Engineer: The target is a helix-turn-helix domain-containing protein from Mycobacteriaceae, possibly just one domain of it: MTDTIAVTATDPDTEAVDEVLGREEAANYLKISLPTFMDLIKRGELRAAKVGRQWRIKRSWIEEYLENAAAASA

The starting binder is a nanobody, numbered sequentially rather than by an antibody scheme: QLQLVESGGGLVQAGGSLRLSCTASGSTIYMGWFRQGPGKEREFVASIFWAGGRTYYVDSVKGRFTISRDNAKNTLYLQMNSLKSEDTAVYYCAAIRFEDGRPTQHWGKGTRVTVSS

Structure prediction before any mutation:
């Protein structure tokens, strides 16, 4: 196996490493409505954790979702 | 329809610099650069998220390429320094925004970069 190019996506900036967002904040990040955002969660397309009665979404989970969407075959 | 128009490609000698631009016809939540070299598959180069401005690079371009954006102009930039022959490729601007509840890909037509030794 020959591998002459390493692909390492990432150097997050020096700010907060991986912010945790509530569902409203996550929906705003994606510029979509809260119901549309919750549909993504229900379909299993976007990772989220429910802690008690609150939803928690890591920014890195949203960014990975978008990177995968950008890289998907048309 | 979101449209992406790249510019700034050309012929440059190794060690030289180029600056690519991509103007979007509307707002996006993600923009990035991909490239396709001769006989190769399209590969990721760099990306930037509108929220927080976080940037990511493929390892082979770190320290040489800088991605940035101007939100007022809906324009994405890629400053390419210390160019090498292996950077020769067609560079594509890509963007994501949600349309009808789905993340929709948008691609430019590409701008050719040729690095001569």
């Amino acid at each position: 196996m020959t591998d002459t190019i390493a692909v390492t996506a990432t150097d997050p900036d020096t700010e907060a490493v991986d912010e945790v967002l509530g569902r409203e904040e996550a929906a705003n990040y994606l510029k979509i409505s809260l119901p549309t955002f919750m549909d993504l969660i229900k379909r299993g397309e976007l990772r989220a954790a429910k802690v008690g009665r609150q939803w928690r979404i890591k920014r890195s989970w949203i960014e990975e979702y978008l990177e995968n969407a950008a890289a998907a075959s048309a | 329809q979101l449209q992406l128009v790249e510019s700034g490609g050309g012929l440059v000698q190794a060690g030289g610099s180029l600056r690519l631009s991509c103007t979007a016809s509307g707002s996006t939540i993600y923009m990035g650069w991909f490239r396709q070299g001769p006989g190769k598959e399209r590969e990721f180069v760099a990306s930037i998220f509108w929220a927080g401005g976080r940037t990511y690079y493929v390892d082979s371009v770190k320290g040489r390429f800088t991605i940035s954006r101007d939100n007022a102009k809906n324009t994405l930039y890629l400053q390419m320094n210390s160019l090498k022959s292996e950077d020769t490729a067609v560079y594509y601007c890509a963007a994501i925004r949600f349309e009808d509840g789905r993340p929709t890909q948008h691609w430019g037509k590409g701008t050719r970069v040729t690095v001569s030794s």

Where does it sit?

Analyst: On a mostly helical site, where the target's hydrophobic Leu30, Ile32, Leu40, Tyr65 and Leu66 lie near charged Lys31, Arg59, Glu63 and Glu67. All structures and outcomes here are computed predictions, unverified by measurement. Each variant is compared with the template, the best design so far.

Engineer: Is the T55H, P103W variant predicted to be the better binder?

Analyst: No, far worse. Binder Thr55 only grazes target Asp11, while Pro103 rests against the target's Tyr65 and Ala69. Tryptophan may be too bulky there, but the variant has no reliable placement to inspect.

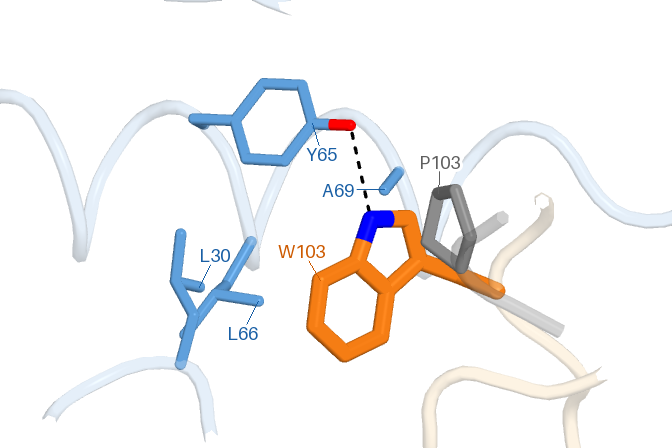
P103W near target Leu30, Tyr65, Leu66 and Ala69, with the old side chain gray, the new one orange and target residues blue. These views use one predicted model apiece and draw its polar contacts as dashes; the text goes by what most predictions agree on, which may be fewer bonds.

Engineer: What do S47Y and R54I do to the interaction?

Analyst: They are predicted to loosen it greatly, leaving no dependable pose. Binder Ser47 hydrogen-bonds to target Glu67, and Arg54 forms a salt bridge with target Glu63, so both acids may lose polar partners.

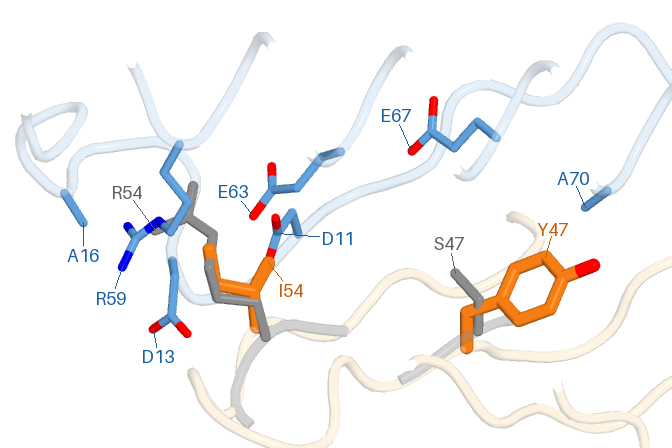
R54I and S47Y near target Arg59, Glu63 and Glu67.

Engineer: If built, would F49V with R54N beat the template?

Analyst: Probably not; it would fall short. Binder Asn54 keeps a hydrogen bond to target Glu63. Val49 reaches target Tyr29 but gives up the phenylalanine's contact with target Leu66 and Glu67, plausibly leaving that helix poorly covered.

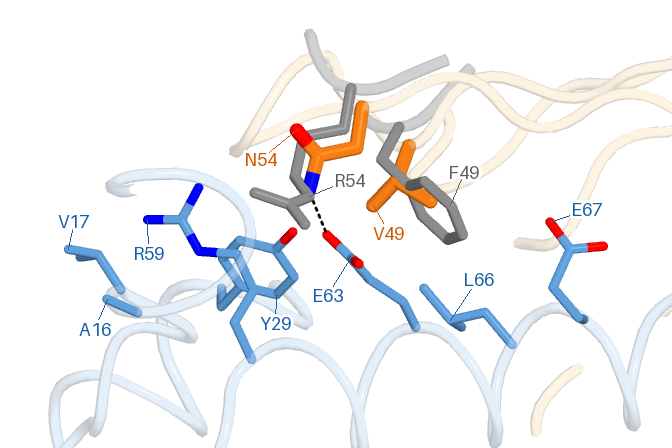
R54N and F49V near target Tyr29, Glu63, Leu66 and Glu67.

Engineer: Would F49Y with Q105L bind less well than the template?

Analyst: Yes, less well in the prediction. Binder Tyr49 adds hydrogen bonds to target Glu67 and the Glu63 backbone, but binder Tyr30 loses its bond to Glu67. Binder Leu105 trades bonds to the target backbone for nonpolar contact. The gains apparently don't cover the losses.

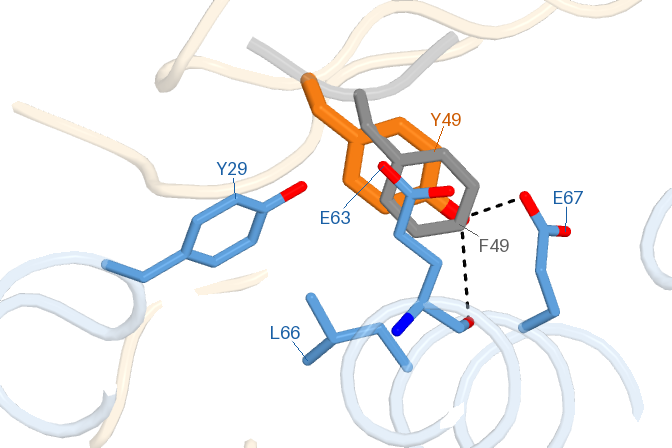
F49Y near target Tyr29, Glu63, Leu66 and Glu67.

Engineer: Is the Y30L, G52Y, Q105L variant predicted to bind better?

Analyst: Yes, better, and it becomes the template. The pose shifts: binder Tyr52 lies against target Tyr29 and Arg59, where glycine had no lasting contact, and Leu105 meets target Ser73 and Ala74. Binder Leu30 still touches target Leu66. Newly covered surface may outweigh the lost hydrogen bonds, including those to target Glu67, though no substitution can be credited alone.

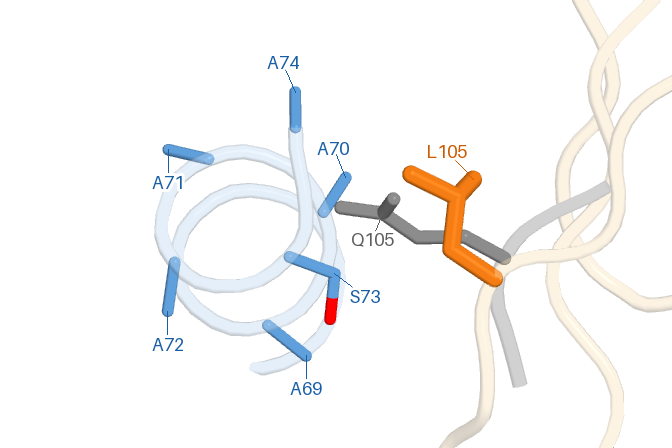
Q105L beside target Ala69 through Ala74.

Engineer: How do I29R, F49N and P103A affect the interaction?

Analyst: They loosen it sharply in the model, and no trustworthy placement emerges. Binder Ile29, Phe49 and Pro103 together cover target Leu30, Tyr65 and Leu66, a greasy surface that probably suits charged, polar or smaller replacements poorly.

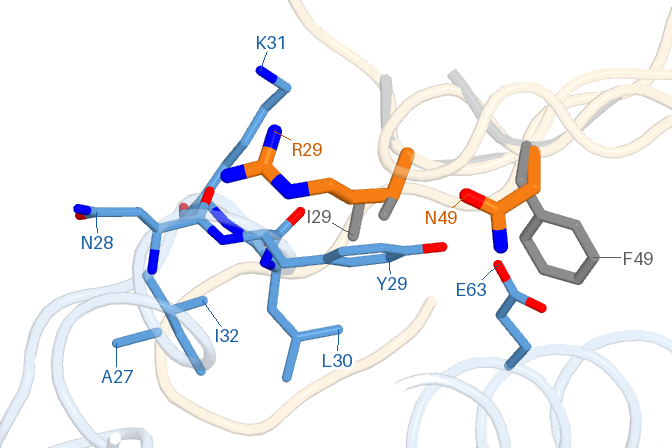
I29R and F49N, overlaid on the template's pose, near target Tyr29, Leu30, Lys31 and Glu63.

Engineer: Would Y52D with F98V outdo the template?

Analyst: Probably not; it would fall far short, with its pose uncertain. Binder Phe98 nestles among target Leu30, Ile32, Leu40 and Tyr65. Valine probably underfills that pocket, while binder Asp52 offers no ring to target Tyr29.

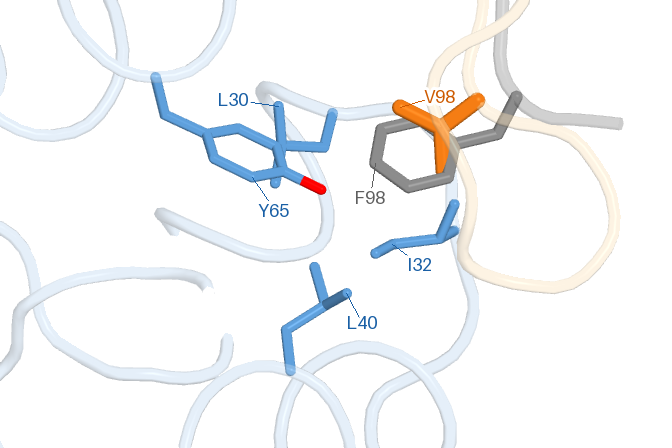
F98V, overlaid on the template's pose, among target Leu30, Ile32, Leu40 and Tyr65.

Engineer: Would S27Y with F98S bind less well?

Analyst: Yes, it is expected to bind far less well. Binder residue 27 touches target Lys31 either way, but Ser98 only hydrogen-bonds to the target's Leu30 backbone, and the pose moves. The vacated pocket is the likelier cause.

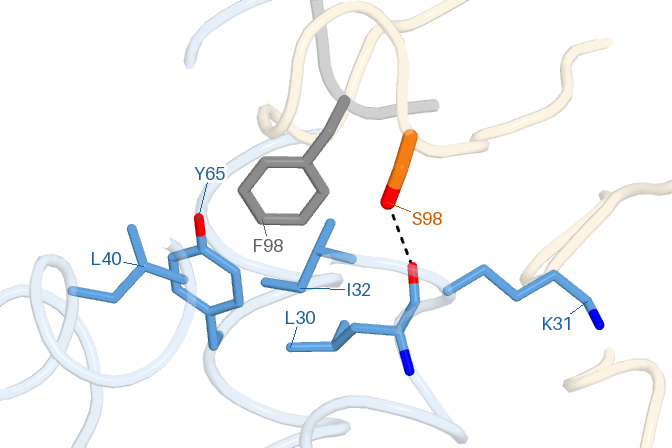
F98S near target Leu30, Ile32, Leu40 and Tyr65.

Engineer: Is A51D with R54N predicted to be the better binder?

Analyst: Yes, better, and both carry forward. Binder Asp51 exchanges alanine's contact with target Tyr29 for a salt bridge to target Lys31. Binder Asn54 holds target Glu63 by a hydrogen bond instead of a salt bridge. Pairing the lysine may help, as may removing positive charge near target Arg59.

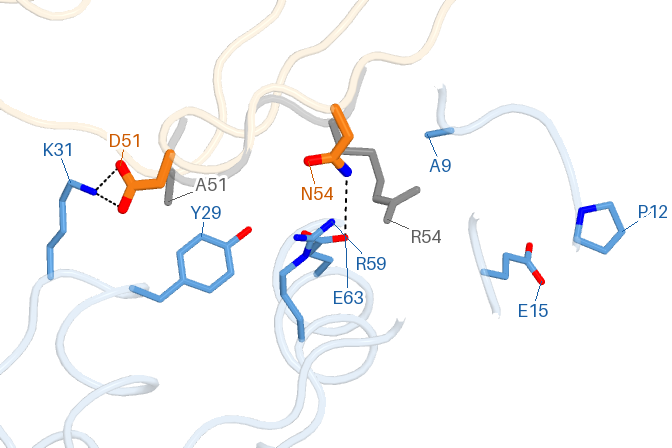
R54N and A51D near target Tyr29, Lys31, Arg59 and Glu63.

Engineer: What do Y52W, F98V and L105I do to binding?

Analyst: They are predicted to loosen it greatly. Binder Trp52 reaches additional surface, but Val98 loses target Leu40 and Tyr65, and Ile105 loses target Ala74. A bigger ring elsewhere seemingly cannot make up for those gaps.

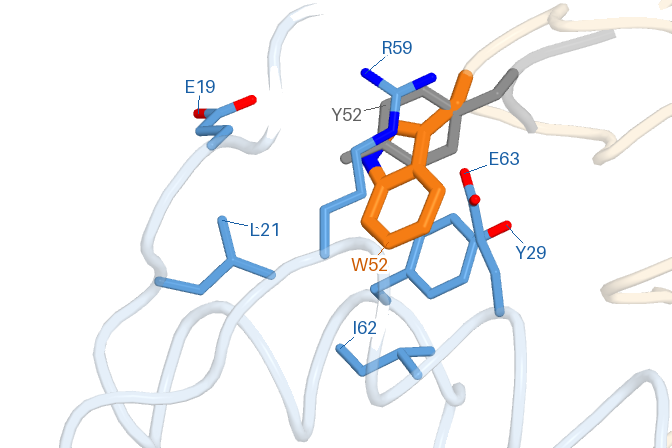
Y52W near target Tyr29, Arg59, Ile62 and Glu63.

Engineer: If built, would Y52S with N54T beat the template?

Analyst: Probably not; it would trail badly. Binder Ser52 hydrogen-bonds to target Tyr29 and Arg59 instead of Glu19, while Thr54 merely brushes target Glu63. Losing both the ring and the asparagine's hydrogen bond may explain it.

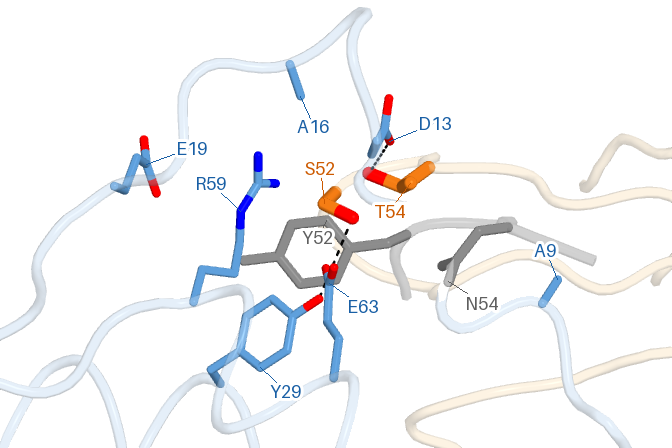
Y52S and N54T near target Glu19, Tyr29, Arg59 and Glu63.

Engineer: Would L30K with Y52S bind less well?

Analyst: Yes, far less well by prediction, with no settled pose. Binder Leu30 touches target Leu66, so lysine may bury a charge against hydrophobic surface, while the binder's Tyr52 ring also goes.

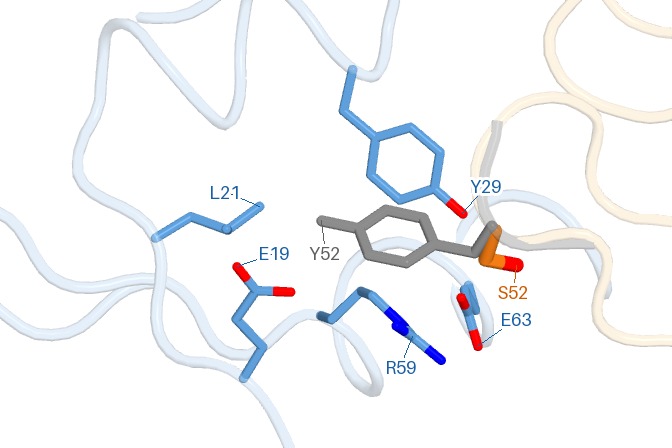
Y52S, overlaid on the template's pose, near target Glu19, Tyr29 and Arg59.

Engineer: Is N54I with F98E predicted to bind better?

Analyst: No, far worse, and it cannot be placed reliably. Binder Ile54 has no side-chain donor for target Glu63, and Glu98 would put an acid in the target's hydrophobic pocket. Either mismatch could be responsible.

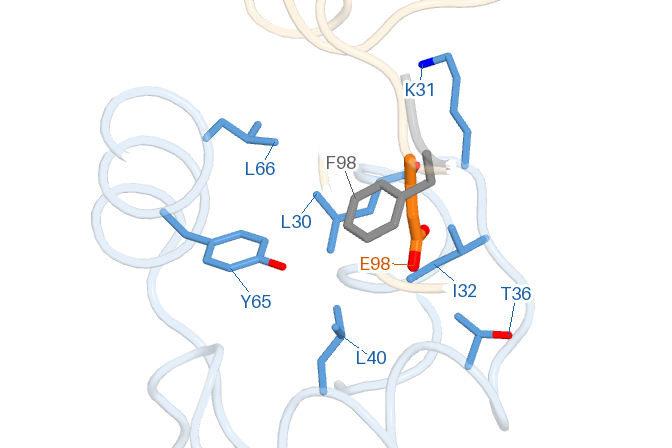
F98E, overlaid on the template's pose, among target Leu30, Ile32, Leu40 and Tyr65.

Engineer: How do T28V and Y52E change the interaction?

Analyst: They loosen it severely in the model, leaving the pose unresolved. Binder Thr28 hardly reaches target Lys31, so suspicion falls more on Glu52, which replaces a ring with negative charge near target Glu19 and Glu63.

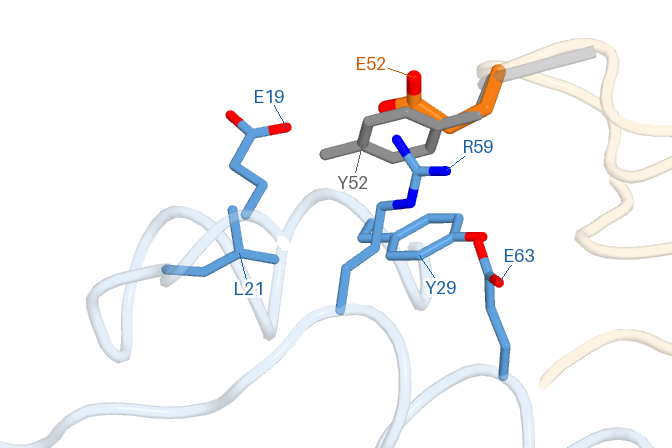
Y52E, overlaid on the template's pose, near target Glu19, Tyr29, Arg59 and Glu63.

Engineer: Would I29V, D51A and Y52S together beat the template?

Analyst: Probably not; they'd be even, so the template stays. Binder Val29 keeps target Leu30 and Leu66, Ala51 trades the salt bridge for target Tyr29, and Ser52 hydrogen-bonds to target Glu63. Alanine may cover for the missing ring, which seems dispensable in this combination.

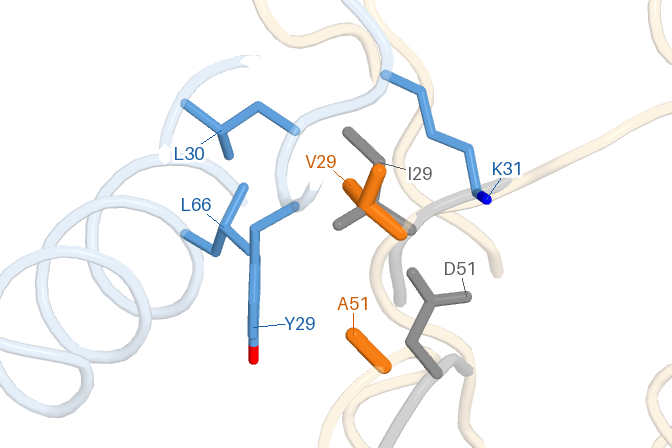
I29V and D51A near target Tyr29, Leu30, Lys31 and Leu66.

Engineer: Would Y56N with I96L bind less well?

Analyst: No, it is predicted to bind better, and becomes the template. Binder Asn56 hydrogen-bonds to target Glu67, which tyrosine only skimmed, and residue 96 moves from target Ala70 to Leu66. A partner for the acid, a better hydrophobic fit or both may account for it.

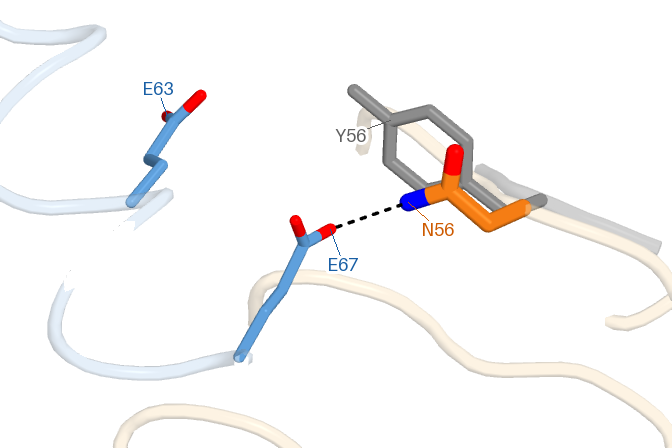
Y56N near target Glu63 and Glu67.

Engineer: Is the L30R, Y52P, T55I variant predicted to be better?

Analyst: No, far worse, without a credible pose. Binder Thr55 has no consistent contact. More likely, binder Arg30 brings charge against target Leu66, or Pro52 distorts its loop and uncovers target Tyr29.

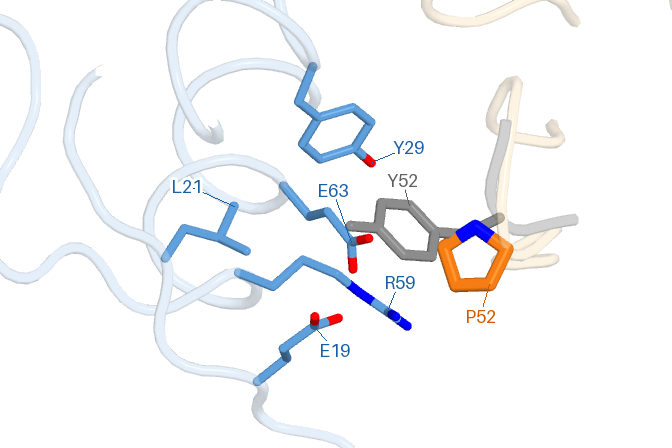
Y52P, overlaid on the template's pose, near target Tyr29 and Arg59.

Engineer: What do Y52S and N56Y do to the interaction?

Analyst: They are expected to loosen it. Binder Ser52 bonds to target Glu63 but leaves target Tyr29 and Arg59, and Tyr56 forfeits the bond to target Glu67. The serine's gain appears insufficient.

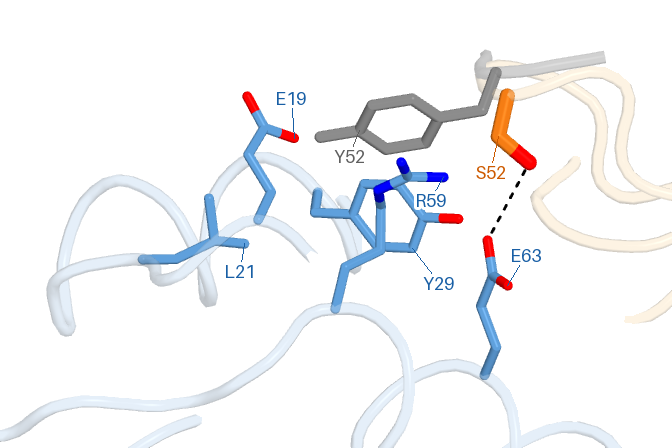
Y52S near target Tyr29, Arg59 and Glu63.

Engineer: If built, would the I29V, F49Y, Y52S variant beat the template?

Analyst: Probably not; it would fall far short. Binder Val29 keeps its hydrophobic partners, and Tyr49 and Ser52 add hydrogen bonds around target Glu63 and Glu67. However, the binder's Tyr52 ring goes, and target Lys31 loses its bonds to binder Asp51 and the Thr28 backbone. Those losses may dominate.

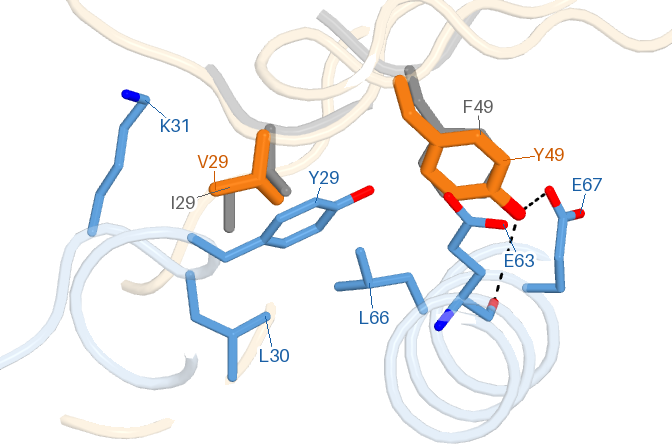
F49Y and I29V near target Leu30, Lys31, Glu63, Leu66 and Glu67.

Engineer: Which design is best overall?

Analyst: The one carrying Y30L, A51D, G52Y, R54N, Y56N, I96L and Q105L, predicted to bind far better than the start, with a confidently modelled interface: QLQLVESGGGLVQAGGSLRLSCTASGSTILMGWFRQGPGKEREFVASIFWDYGNTNYVDSVKGRFTISRDNAKNTLYLQMNSLKSEDTAVYYCAALRFEDGRPTLHWGKGTRVTVSS

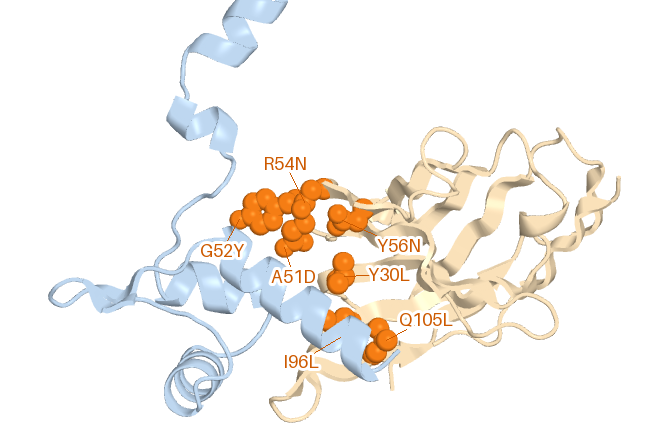
The final complex, target pale blue and binder pale orange, with side chains that differ from the start as orange spheres.

Engineer: What does this target want from a binder?

Analyst: The predictions favor a hydrophobic center: binder Phe98 in the pocket of target Leu30, Ile32, Leu40 and Tyr65, and binder Ile29, Leu30, Phe49 and Leu96 around target Leu66. Binder Pro103 and Leu105 extend that cover toward the target's C-terminus.

Around it, they favor matched polar groups: binder Asp51 for target Lys31, and binder Asn54 and Asn56 for target Glu63 and Glu67. Binder Tyr52 suits target Tyr29 and Arg59, with serine breaking even only alongside I29V and D51A.

Since substitutions come in groups, the warnings are inferences: avoid shrinking binder Phe98, replacing Phe49 or Pro103, or putting charge at binder positions 29, 30, 52 or 98.